Student: Which surface of the target does this binder cover? The target is a BRCT domain-containing protein from Flavobacterium: MKLSNKLLSILKSKTELSEQELNNLTEKQGWEIIYSLKPKTEPKIEICFTGFSPTEKNTLIKVAEENNFHIAKSITNNLNFLCCGENAGPAKMKKAEEQNVILLNAEEFQNLIETGEIPQ

The starting design is a 69-residue minibinder: SRRQLALKRLRYHKYRVHMMVGKGRLDPKVGEELLRRVERELKTGDAEEVVRAFVERIRRGIREYAASQ

Modelled complex:
């Protein structure tokens, strides 16, 4: 039951867990919690969606937000992914390539969510 | 450039390591070693090759952890 002092201090600093909740954690569980918070405390991975209908775009945006991505409205210096629908324009795709942005289609985005894999 | 693209892929896969550890799909100690190793290898190695190896080690780590559960 007793967490190391280091882990306990980090958990108290980074979470709102009660004393009872802290007492019920194993060391492994405590570190799993801390690692789950790191993506939320680091700059988020940024993705922009282009070339989709409004309905498709909203659906994809909801999935991305549920998975802790930041939705960028345009191609910025920090953008990681441009997810391109059927109507994606060549100008945005060219800009993305110039800025080393990883291009995805919707199927590849869903695969990224499911497996963590990105296209080669 | 090819190096810059590799570094963007690296940033995503580092995030992936953190997420997989947090979800209990990758051993925290393995995740830490993967992150430490990729930084060490980037100091002297070709970025595309180093990142490709990092991704394959993530896959192996996830598979091995799943098998051990």
């Amino acid at each position: 039951m007793k967490l190391s002092n280091k882990l306990l201090s980090i958990l108290k600093s980074k979470t709102e867990l009660s004393e009872q909740e802290l007492n019920n954690l194993t060391e492994k569980q405590g570190w799993e919690i801390i690692y789950s918070l790191k993506p939320k405390t680091e700059p988020k991975i940024e993705i922009c969606f282009t070339g989709f209908s409004p309905t498709e775009k909203n659906t994809l945006i909801k999935v991305a937000e549920e998975n802790n991505f930041h939705i960028a409205k345009s191609i910025t210096n920090n953008l990681n992914f441009l997810c391109c629908g059927e109507n994606a324009g060549p100008a945005k795709m060219k800009k993305a390539e110039e800025q080393n942005v990883i291009l995805l289609n919707a199927e590849e985005f869903q695969n990224l969510i499911e497996t963590g894999e990105i296209p080669q | 450039s090819r190096r810059q693209l590799a570094l963007k892929r690296l940033r995503y896969h580092k995030y992936r390591v953190h997420m997989m550890v947090g979800k209990g799909r990758l051993d925290p100690k393995v995740g830490e070693e993967l992150l430490r190793r990729v930084e060490r290898e980037l100091k002297t190695g070709d970025a595309e090759e180093v990142v490709r190896a990092f991704v394959e080690r993530i896959r192996r780590g996830i598979r091995e952890y799943a098998a051990s559960q």

Tutor: The binder lays its first helix across hydrophobic strand residues and the loops and helices around them. Everything said here about structures and binding outcomes comes from computational predictions, not measurements.

Student: The first candidate changes Y to E at position 12 and H to K at position 18, both in that helix. Y12 contacts target F81, L112, G116 and I118; H18 contacts target Y35, K38 and P39. Is this a better or a worse binder?

Tutor: A better one, by prediction, and it becomes the running best. The pose shifts: E12 hydrogen-bonds to target N80, K18 forms a salt bridge with target E42, and binder R9 now bonds to the backbone of target N100. These polar pairings may suit the loops, though neither edit can be credited alone.

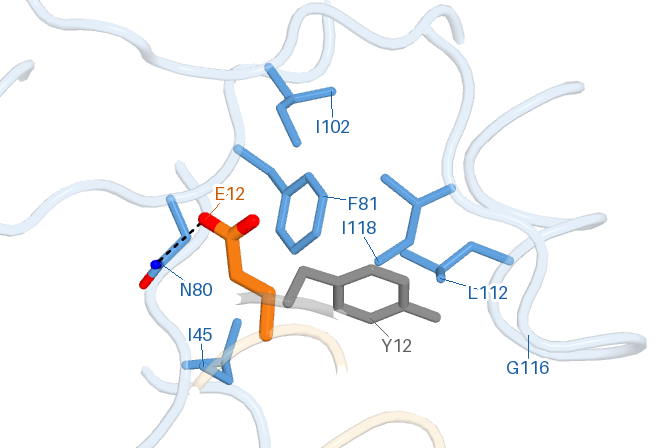
Y to E at position 12, with the old side chain gray, the new one orange, and target residues including N80, F81 and I118 blue. Only one of the repeated predictions is pictured each time, with dashes for its possible hydrogen bonds; only those that persist from model to model count as bonds in the text.

Student: Next come E to S at position 12, which bonds to target N80, and R to K at position 59, which pairs with target E117 from the third helix. What do you predict for engagement?

Tutor: Probably far weaker engagement. No reliable pose emerges. Serine may be too short for N80, but either edit could be responsible.

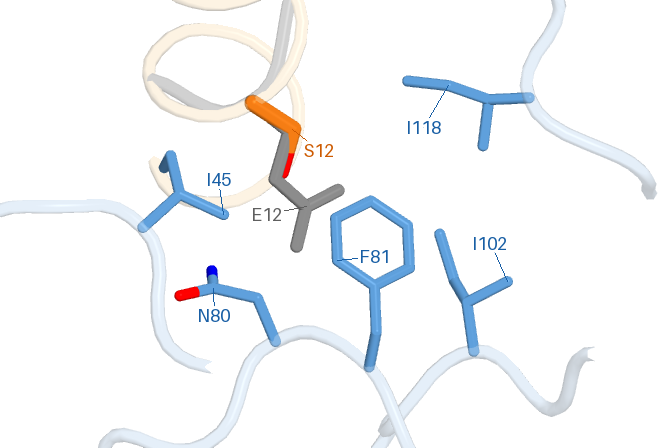
E to S at position 12, overlaid on the earlier pose, near target N80 and F81.

Student: Binder R9 rests against target I102 besides bonding to N100. Does R to K at position 9 strengthen or weaken the complex?

Tutor: It greatly weakens the modelled complex. Lysine only grazes target Q120. Positive charge alone seems insufficient; arginine's reach and flat hydrogen-bonding tip probably matter.

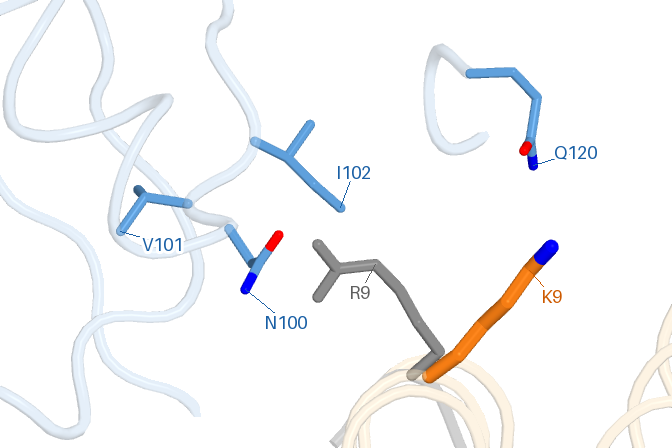
R to K at position 9, with target N100, I102 and Q120.

Student: Would binding suffer with E to D at position 12, the partner of target N80, plus R to K at position 36, a second-helix site with no stable contact?

Tutor: Yes, predicted binding suffers badly, and the placement becomes uncertain. Aspartate keeps the charge but is one carbon shorter, which suggests reach matters, although the second edit clouds that reading.

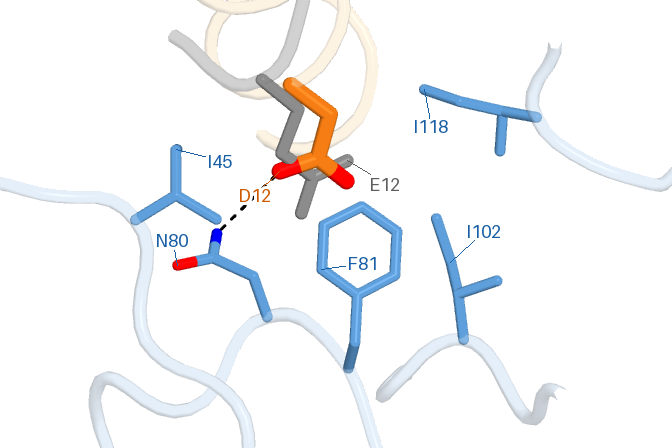
E to D at position 12, near target N80 and F81.

Student: Could you assess E to G at position 12 alone, again replacing the partner of target N80?

Tutor: A worse binder is predicted. Glycine merely brushes target I45 and I118, and binder R9 loses its hold on target N100 and I102. Glutamate may help keep the helix in register.

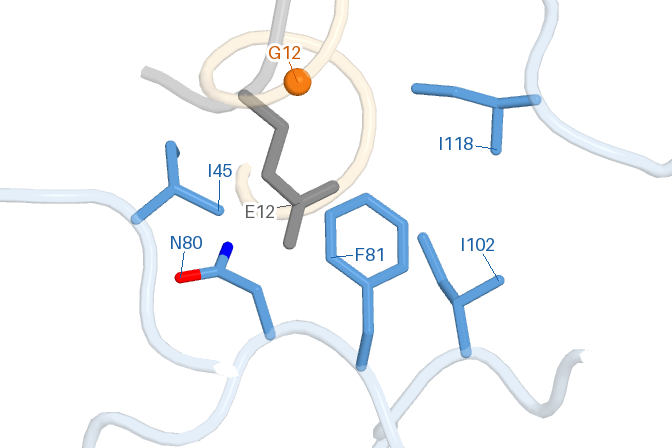
E to G at position 12, with target I45, N80 and I118.

Student: And what happens to engagement if that same glutamate goes from E to A at position 12?

Tutor: It is expected to weaken. Alanine sits against target F81, but binder R9 loses the same contacts. Since alanine favors helices, the missing polar side chain explains both results better than glycine's flexibility does.

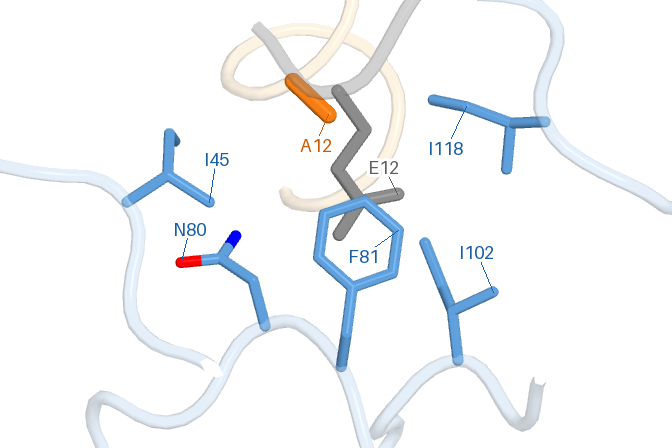
E to A at position 12, beside target N80 and F81.

Student: Take R to P at position 9 with E to R at position 12, replacing the contacts to target N100, I102 and N80. Is the complex strengthened or weakened?

Tutor: Sharply weakened in the prediction, with no trustworthy pose. Proline may distort the helix, while arginine reverses the charge at position 12.

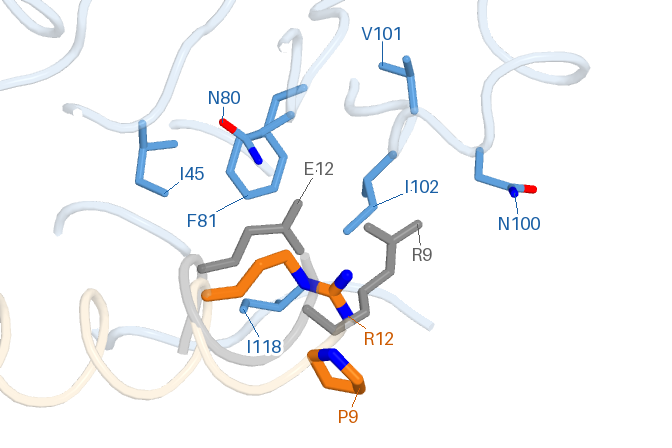
R to P at position 9 and E to R at position 12, near target N80, N100 and I102.

Student: R9 meets target N100 and I102, and binder M19 lies against target L112 and I113. Would binding suffer from R to Y at position 9 with M to I at position 19?

Tutor: Yes, computed binding suffers severely, and no pose is convincing. Tyrosine may fail to replace arginine's bonding, and branched isoleucine may fit less easily than flexible methionine.

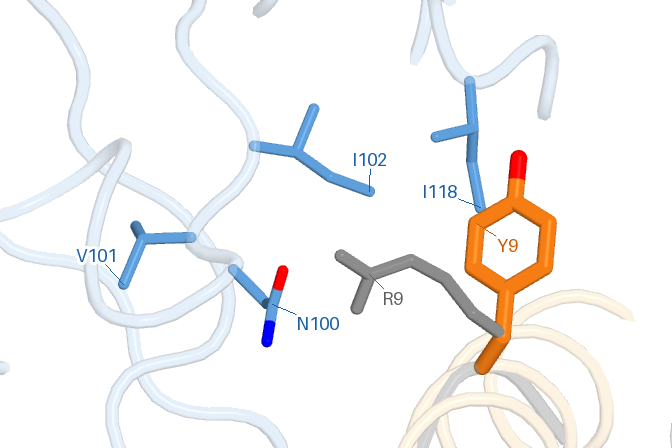
R to Y at position 9, overlaid on the earlier pose, near target N100 and I102.

Student: Binder Y15 touches target I45, N68 and F69 and bonds to the N67 backbone; binder R59 pairs with target E117. Do Y to R at position 15 and R to V at position 59 make a better or worse binder?

Tutor: A far worse one is predicted, without a dependable pose. Putting charge on a partly hydrophobic patch and removing a salt bridge could both contribute.

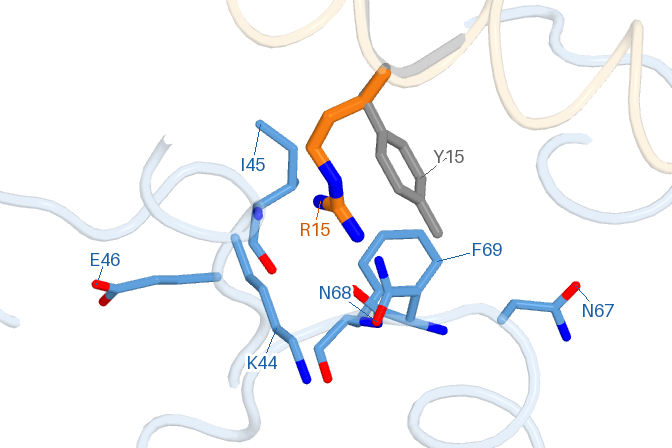
Y to R at position 15, overlaid on the earlier pose, near target I45, N67 and F69.

Student: In the binder's third helix, I62 just skims target T115. What follows from I to M at position 62?

Tutor: Probably no change in modelled engagement, so the edit is not kept. Methionine settles against T115, but binder K18 loses its salt bridge to target E42, perhaps offsetting the gain.

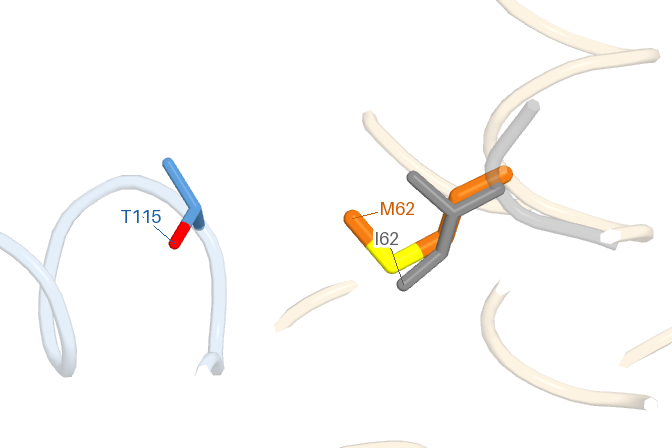
I to M at position 62, beside target T115.

Student: Binder K8 bonds to the backbones of target L79 and Q99, and binder M20 covers target T115 and G116. Do K to D at position 8 and M to Q at position 20 strengthen the complex?

Tutor: They are predicted to weaken it greatly, leaving its arrangement unclear. Aspartate cannot donate lysine's hydrogen bonds to backbone carbonyls, a plausible cause, though glutamine may share the blame.

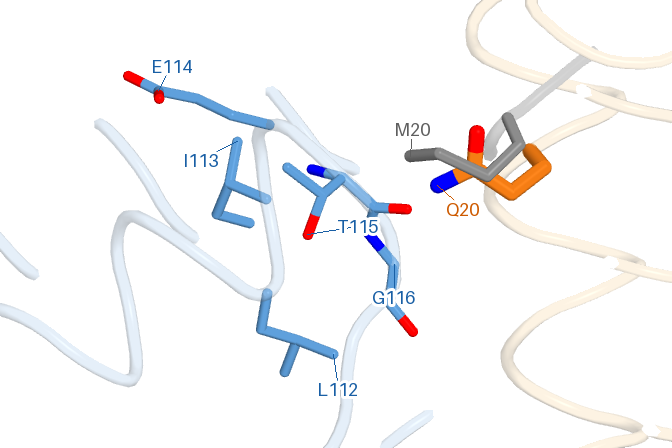
M to Q at position 20, near target T115 and G116.

Student: Binder K14 forms a salt bridge with target E42, while binder R36 has no lasting partner. Would K to I at position 14 with R to M at position 36 hurt binding?

Tutor: No, it is expected to hold steady, and the running best stays. I14 makes no consistent contact, and M36 only grazes target K6. That salt bridge appears dispensable here.

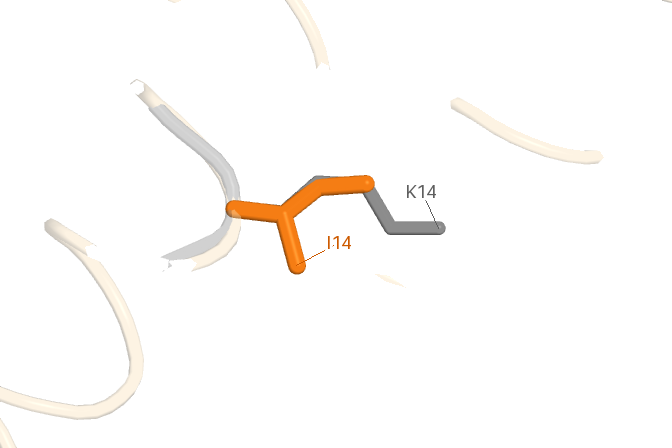
K to I at position 14, with the old binder overlaid on the new pose and no target residue close enough to draw.

Student: How would you assess Y to F at position 15, where the ring meets target I45, N68 and F69 and the tyrosine bonds to N67?

Tutor: A better binder by prediction, and the new running best. Phenylalanine keeps the packing without the hydrogen bond, and binder R11 and R16 gain packing against target P43 and I118, respectively. The ring seems to be what counts; the hydroxyl may not repay the cost of leaving water.

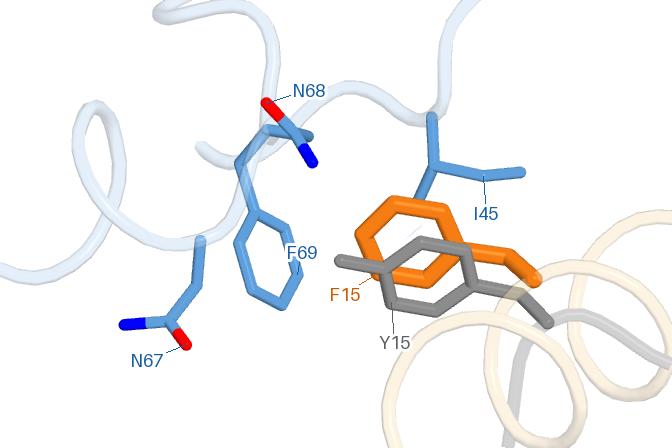
Y to F at position 15, with target I45, N67, N68 and F69.

Student: On that background, what does R to Y at position 9 alone do to engagement? R9 still meets target N100 and I102.

Tutor: Predicted engagement is far weaker. Tyrosine finds no stable partner, binder K8 loses its bond to target Q99, and binder E12 leaves target F81. Arginine may support its neighbors' contacts too.

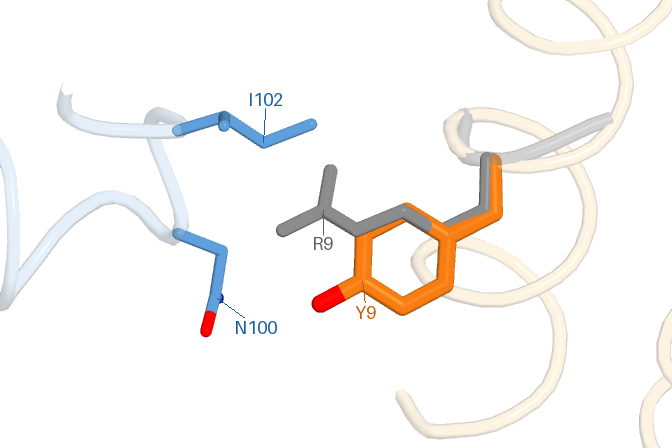
R to Y at position 9, with target N100 and I102.

Student: Does R to M at position 9, replacing that same arginine, strengthen or weaken the complex?

Tutor: It weakens the computed complex, though less than tyrosine. Methionine has no steady partner either, and the same neighboring contacts disappear. A long chain without arginine's tip seems inadequate.

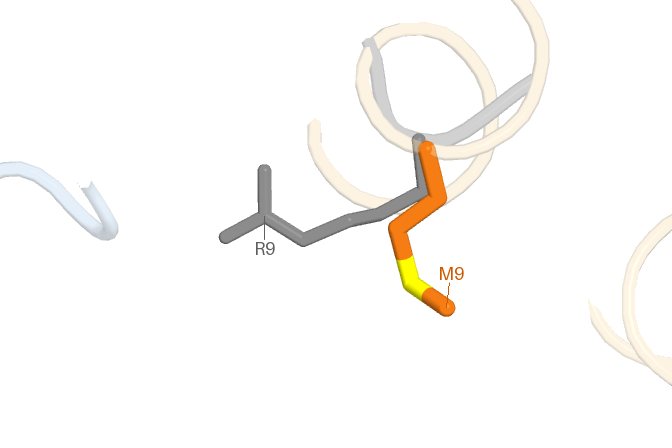
R to M at position 9, with the old binder overlaid on the new pose and no target residue close enough to draw.

Student: Binder L5 leans on target N100, and binder K14 pairs with target E42. Would binding suffer from L to F at position 5 with K to G at position 14?

Tutor: Yes, it is predicted to. F5 still touches N100, while G14 has no regular contact. Losing this salt bridge is tolerated in the isoleucine candidate, so glycine may be loosening the helix, but phenylalanine cannot be ruled out.

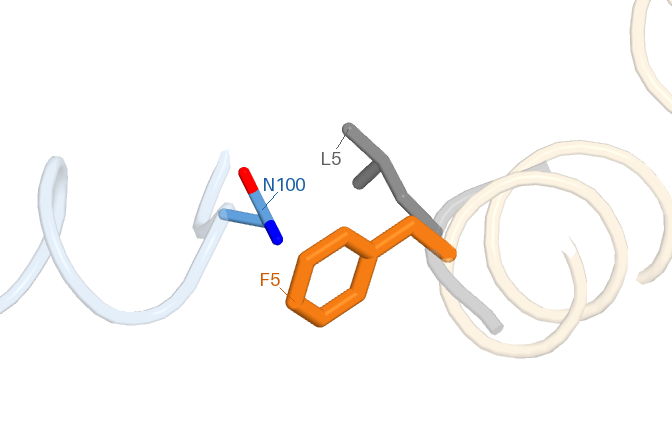
L to F at position 5, with the old binder overlaid on the new pose, beside target N100.

Student: Is the binder better or worse with M to S at position 20, where methionine covers target T115 and G116?

Tutor: Neither; the prediction is comparable, and methionine stays. Serine scarcely reaches G116, but binder R25 gains bonds to the backbones of target I113 and T115, which may compensate.

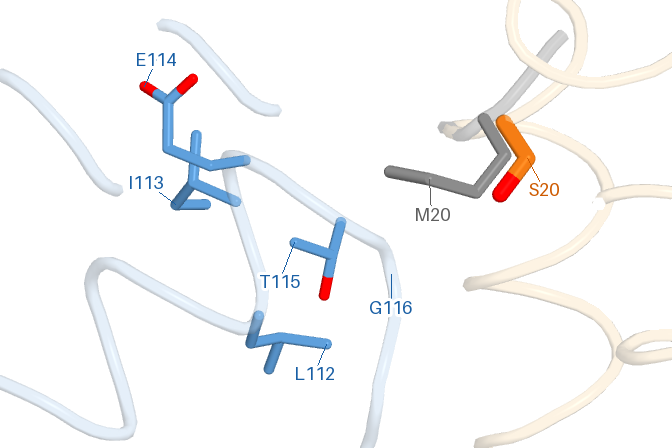
M to S at position 20, near target I113, T115 and G116.

Student: Binder R16 bonds to target G116, touches I118 and pairs with E117; binder K18 pairs with target E42. What do you predict for R to A at position 16 with K to N at position 18?

Tutor: Probably stronger engagement, making this the running best. A16 rests on target G116 and N18 on target Y35. Binder M20, V21 and K29 gain contacts with target E114, Y35 and W31, respectively. Smaller side chains may let the binder settle closer despite the lost salt bridges, though the edits' effects cannot be separated.

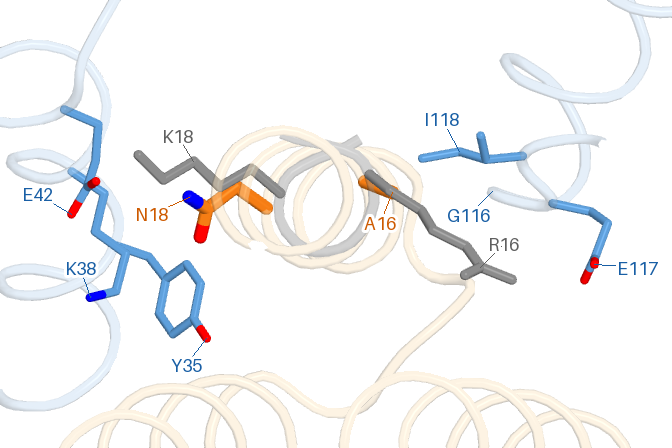
R to A at position 16 and K to N at position 18, with target Y35, E42, G116 and E117.

Student: Which candidate is best overall?

Tutor: That one, which has a confidently modelled interface and is predicted to bind far better than the start. It carries E12, F15, A16 and N18: SRRQLALKRLREHKFAVNMMVGKGRLDPKVGEELLRRVERELKTGDAEEVVRAFVERIRRGIREYAASQ

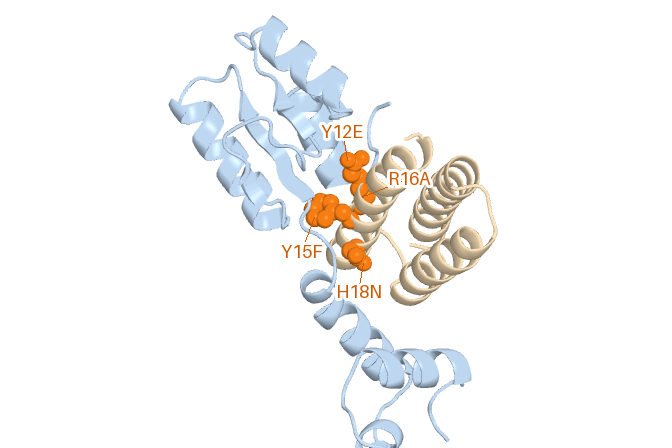
The whole final complex, with the target pale blue, the binder pale orange, and side chains that differ from the start as orange spheres.

Student: So what does this target want from a binder?

Tutor: The predictions favor a first helix with arginine at position 9 for target N100 and I102, glutamate at 12 for target N80 and F81, and phenylalanine at 15 for target I45, N68 and F69. Single edits support all three.

On the less direct evidence of paired edits, they favor lysine at 8 for the target's loop backbones, methionine at 19 for target L112 and I113, and compact alanine and asparagine at 16 and 18. Binder R59 keeps its salt bridge to target E117, though its own contribution is unresolved. Binder positions 20 and 62 look more tolerant. The predictions argue against replacing R9, even with lysine, shortening E12, or putting proline or glycine into the first helix.